Designing a nanobody against a Vibrio CSD domain-containing protein

The target was a CSD domain-containing protein from Vibrio: MHRLKAQVTWFNQDKRFGFAVPDIVAVDVLINLNLLNTPELVLEVGDRVYVEFQQKDGAFYATNVIPL

The starting nanobody, numbered sequentially along its chain, was: EVQLVESGGGLVQPGGSLTLSCAASGFDFDDDILAWYRQAPGKKRELVAAIGSDGDEYYMDSVKGRFTISRDNAKNSVYLQMNSLRAEDTAVYYCARFILDSEGAASWGQGTLVTVSS

All structures and outcomes described here were computed, and none was measured.

The first design put phenylalanine in place of both Ile33 and Ala105 of the binder. Ile33, in CDR1, had rested on target Trp10 and Phe17, while Ala105, in CDR3, grazed target Tyr61. The predicted grip was tighter, and this design became the incumbent. Phe33 additionally reached target Asn12 and Lys15, and Phe105 lay against target Gln54, Lys56 and Tyr61. The rings probably buried more surface, though neither could be credited alone.

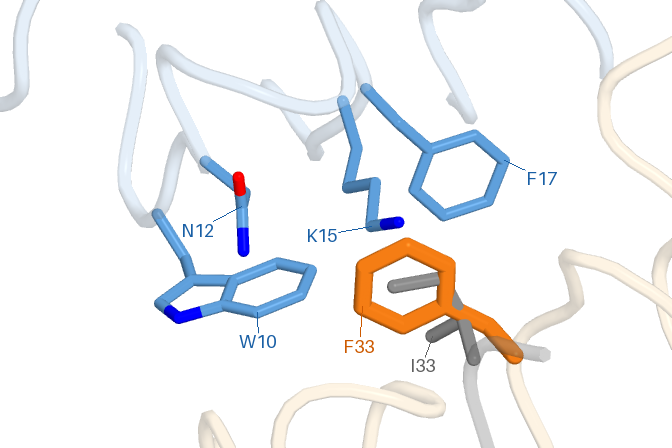
Phenylalanine (orange) in place of Ile33 (gray), with target Trp10, Asn12, Lys15 and Phe17 in blue. These views use one predicted model apiece and draw its polar contacts as dashes; the discussion ignores those that don't recur across predictions.

Next, leucine replaced both Phe33 and CDR3's Phe98, the latter having touched target Phe17, Leu30 and Tyr61. The pair pushed predicted binding downward. Leu33 exchanged target Asn12 and Lys15 for Phe19, which also became Leu98's only packing partner. Shrinking both side chains together may have unsettled the fit.

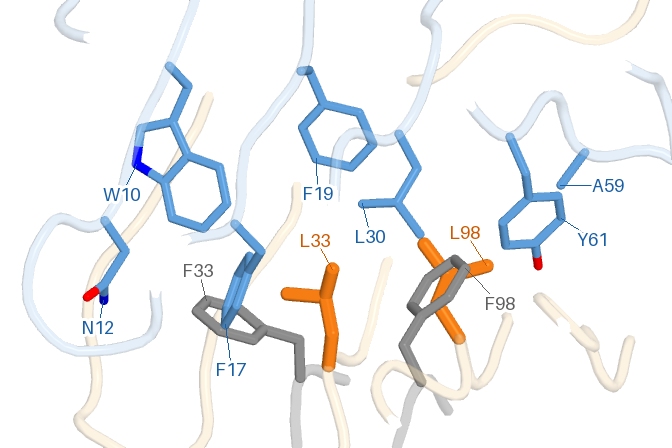
Leucine in place of Phe33 and Phe98, with target residues including Trp10, Phe17, Phe19 and Leu30.

Alanine was tried in place of Glu57, a CDR2 residue that brushed target Trp10. In predicted binding this design outperformed the incumbent, and it became the new basis. The Ala57 backbone hydrogen-bonded to target Trp10, and neighboring Tyr58 gained a hydrogen bond to target Asp28. Removing a negative charge perhaps helped this segment settle near that acidic residue.

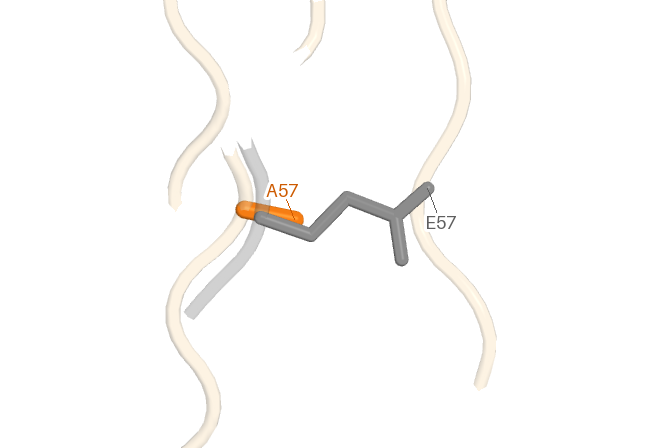
Alanine in place of binder Glu57.

In CDR3, valine in place of Ser102 was combined with leucine in place of Gly104. Both old residues had skimmed target Leu35, and the glycine also Tyr61. The modelled interaction was greatly weakened. Leu104 met target Phe17, Leu30 and Tyr61, but binder Arg45 and Ser53 lost hydrogen bonds to the target. Either replacement might have distorted the loop.

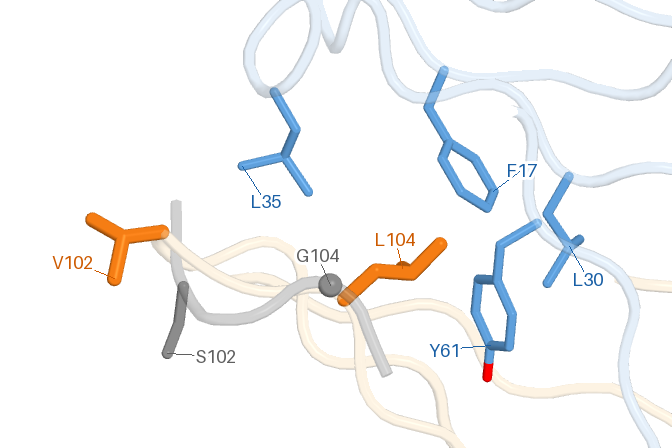
Valine in place of Ser102 and leucine in place of Gly104, with target Phe17, Leu30, Leu35 and Tyr61.

Methionine took the place of CDR2's Tyr58, which lay on target Trp10 and Phe19 and hydrogen-bonded to Asp28. The nanobody was expected to bind about equally well, and the incumbent stayed. Met58 retained only the Trp10 contact, suggesting that a flexible nonpolar chain could serve here without the hydrogen bond.

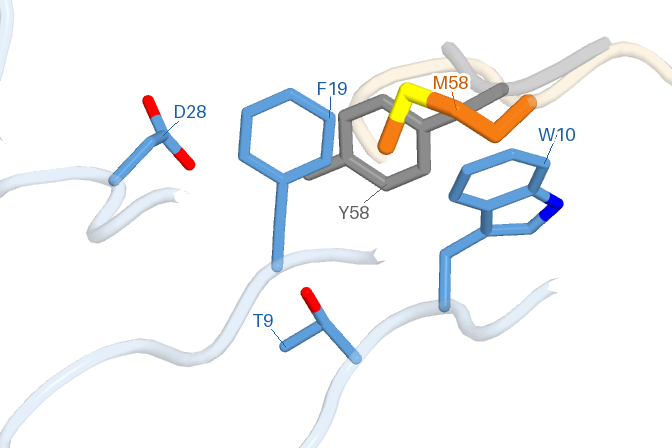
Methionine in place of Tyr58, with target Thr9, Trp10, Phe19 and Asp28.

Serine went in place of Phe105, whose ring covered target Gln54, Lys56 and Tyr61. The prediction amounted to a setback. Ser105 made only glancing contact with Lys56 and Tyr61, presumably being too small and polar to cover the lysine's hydrocarbon stem and the tyrosine ring.

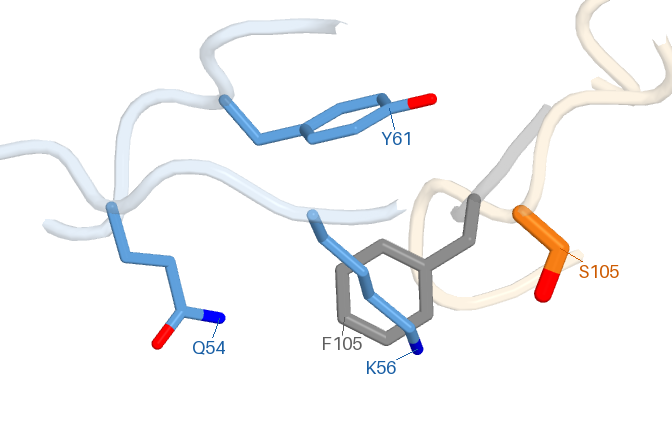
Serine in place of Phe105, with target Gln54, Lys56 and Tyr61.

Leucine was then tried alone in place of Phe33, which touched target Trp10, Asn12, Lys15 and Phe17. The computed grip was about as tight as before, and phenylalanine was retained. Leu33 sat against target Trp10, Phe17 and Phe19, an aromatic patch that apparently accepted either hydrophobic side chain.

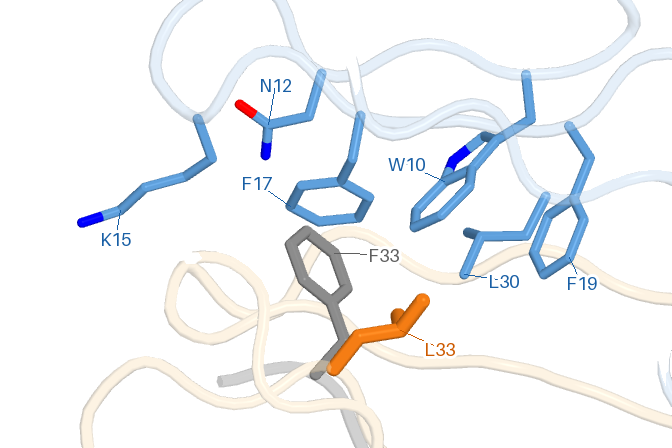
Leucine in place of Phe33, with target residues including Trp10, Phe17 and Phe19.

Aspartate was put in place of Gly104, which lightly touched target Leu35 and Tyr61. This drove predicted binding sharply downward. Asp104 formed a salt bridge with target Lys56, but binder Phe105 parted from target Gln54, and binder Tyr37 from target Ala59. The loop may have needed glycine's small size or backbone freedom more than a charge pair.

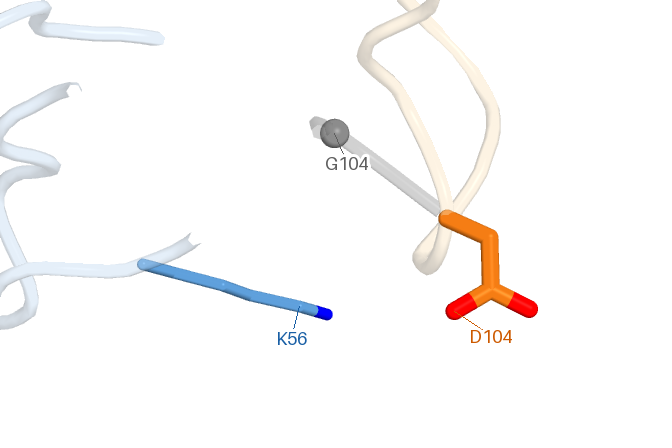
Aspartate in place of Gly104 beside target Lys56, with the old binder laid onto the new pose.

Another design combined glycine in place of CDR3's Asp101, which had no lasting target contact, with leucine in place of Gly104. It underperformed the incumbent in predicted binding. Leu104 leaned on target Tyr61, while framework Arg45 lost its hydrogen bond to the backbone of target Asp57. Bulk at position 104 was again a possible cause, though it was not isolated.

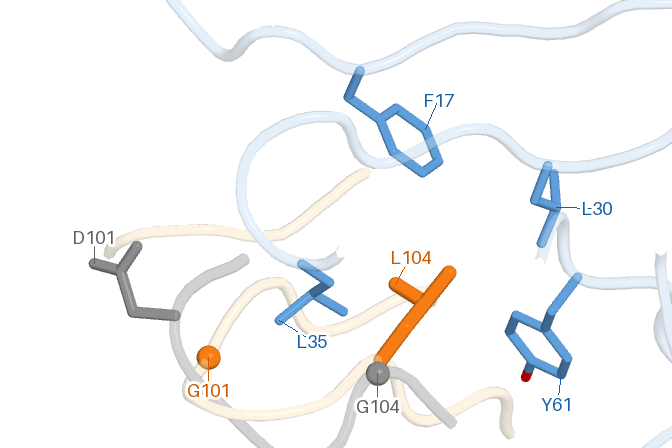
Glycine in place of Asp101 and leucine in place of Gly104, with target Phe17, Leu30, Leu35 and Tyr61.

Serine took the place of CDR3's Ala106, whose backbone hydrogen-bonded to target Tyr61. The computed interaction was much weakened. Ser106 also bonded to Tyr61, but adjacent Phe105 left target Gln54 and Lys56. Accommodating the hydroxyl may have displaced that ring.

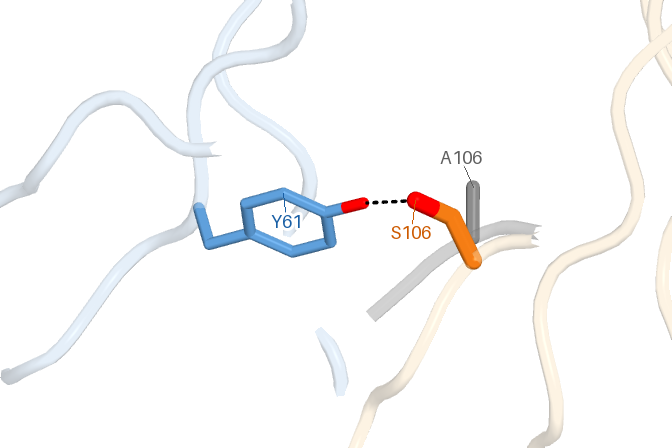
Serine in place of Ala106, with target Tyr61.

Leucine went in place of Ser102, at the edge of target Leu35. With it, the nanobody was expected to bind far worse. Leu102 still hardly reached Leu35, while binder Tyr37, Arg45 and Ser53 lost contacts. A small polar residue perhaps suited the loop's shape better.

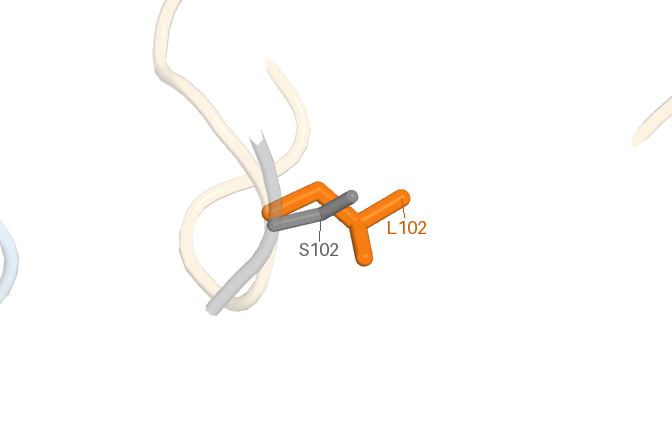
Leucine in place of binder Ser102.

In CDR1, glutamine replaced Asp31, which formed a salt bridge with target Lys15. The predicted result was a step backward. Gln31 found no steady partner, probably because a neutral amide lacks the carboxylate's attraction to lysine.

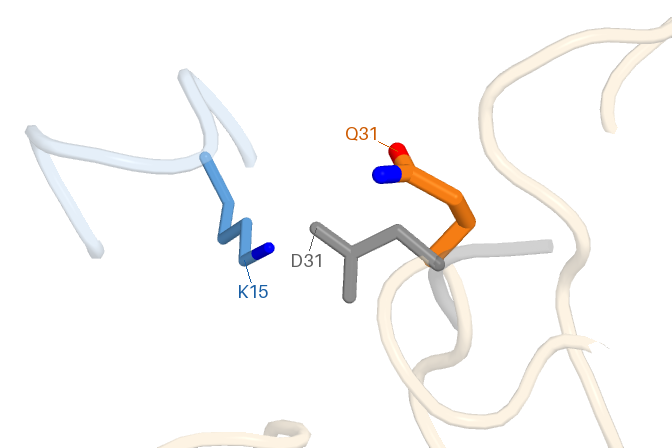
Glutamine in place of Asp31, with target Lys15.

Tryptophan was tried in place of Glu103, a CDR3 residue that grazed target Leu35. The modelled grip was far looser. Trp103 pressed against Leu35, but binder Arg45 and Tyr58 lost their hydrogen bonds to target Asp57 and Asp28, respectively. The large ring may have shifted the whole binder.

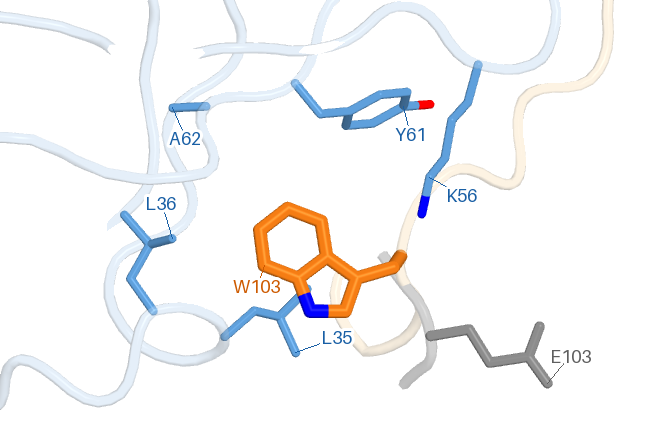
Tryptophan in place of Glu103, with target residues including Leu35, Leu36 and Tyr61.

Isoleucine went in place of Tyr58, the partner of target Trp10, Phe19 and Asp28. This sent predicted binding steeply downward. The complex could not be modelled reliably, so contacts offered no explanation. Since methionine was tolerated, isoleucine's branching near the backbone was one possible cause.

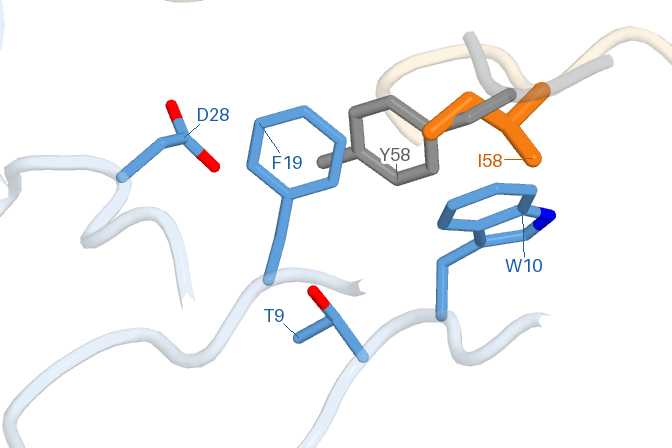
Isoleucine in place of Tyr58, with target Thr9, Trp10, Phe19 and Asp28.

Isoleucine then replaced both Phe98, which rested on target Phe17, Leu30 and Tyr61, and Ser102, which brushed target Leu35. Predicted binding fell far short of the incumbent's. Ile98 kept Phe17 and Leu30, but binder Asp31 lost its salt bridge. A larger hydrophobic residue at 102 was again suspect, although Ile98 could have contributed.

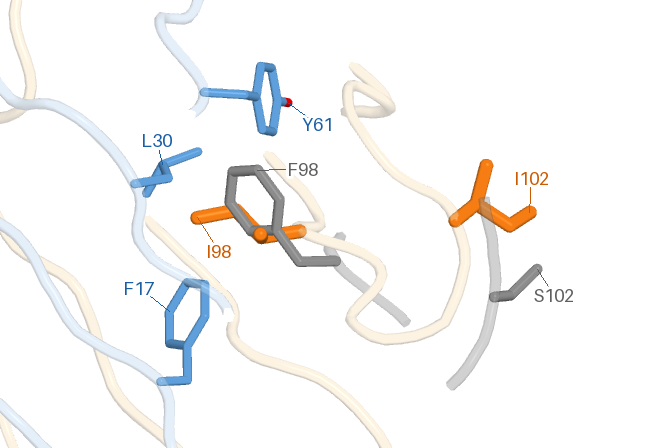
Isoleucine in place of Phe98 and Ser102, with target Phe17, Leu30 and Tyr61.

Leucine alone was put in place of Phe98, over the same target patch. The predicted interaction was strengthened, and the replacement was kept. Leu98 held target Phe17 and Leu30 but released Tyr61. Binder Ala50 and Asp56 gained contacts with target Trp10, and binder Tyr58 hydrogen-bonded to target Thr9. The smaller side chain may have let CDR2 seat better, a benefit that apparently depended on context, since the earlier double-leucine design lacked Phe33 and Ala57.

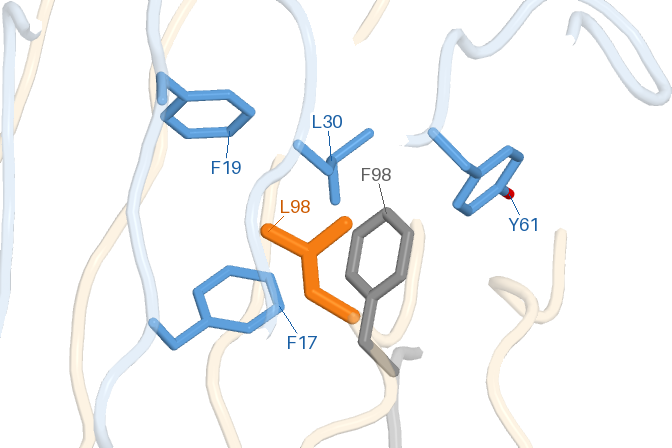
Leucine in place of Phe98, with target Phe17, Phe19, Leu30 and Tyr61.

The best design overall thus carried Phe33, Ala57, Leu98 and Phe105. It was predicted to bind far better than the start, with moderate confidence in its modelled interface.

Its sequence was: EVQLVESGGGLVQPGGSLTLSCAASGFDFDDDFLAWYRQAPGKKRELVAAIGSDGDAYYMDSVKGRFTISRDNAKNSVYLQMNSLRAEDTAVYYCARLILDSEGFASWGQGTLVTVSS

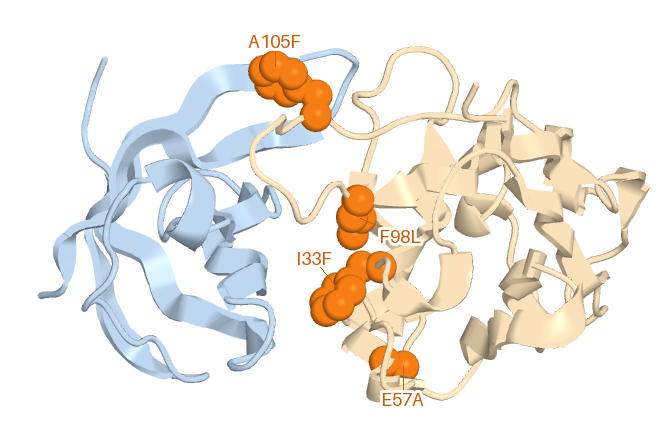
The final complex, with the target pale blue, the binder pale orange and the replaced side chains as orange spheres.

The predictions favored hydrophobic cover for the target's exposed aromatic residues. On the binder, that meant phenylalanine or leucine at 33, tyrosine or methionine at 58, phenylalanine at 105, and leucine at 98 when accompanied by Phe33 and Ala57. Around this core, they favored aspartate at 31 to pair with target Lys15, and alanine at 57 and 106. They disfavored isoleucine at 58, serine at 105 or 106, and every design that enlarged binder Ser102, Glu103 or Gly104, where any new local contact came with losses elsewhere.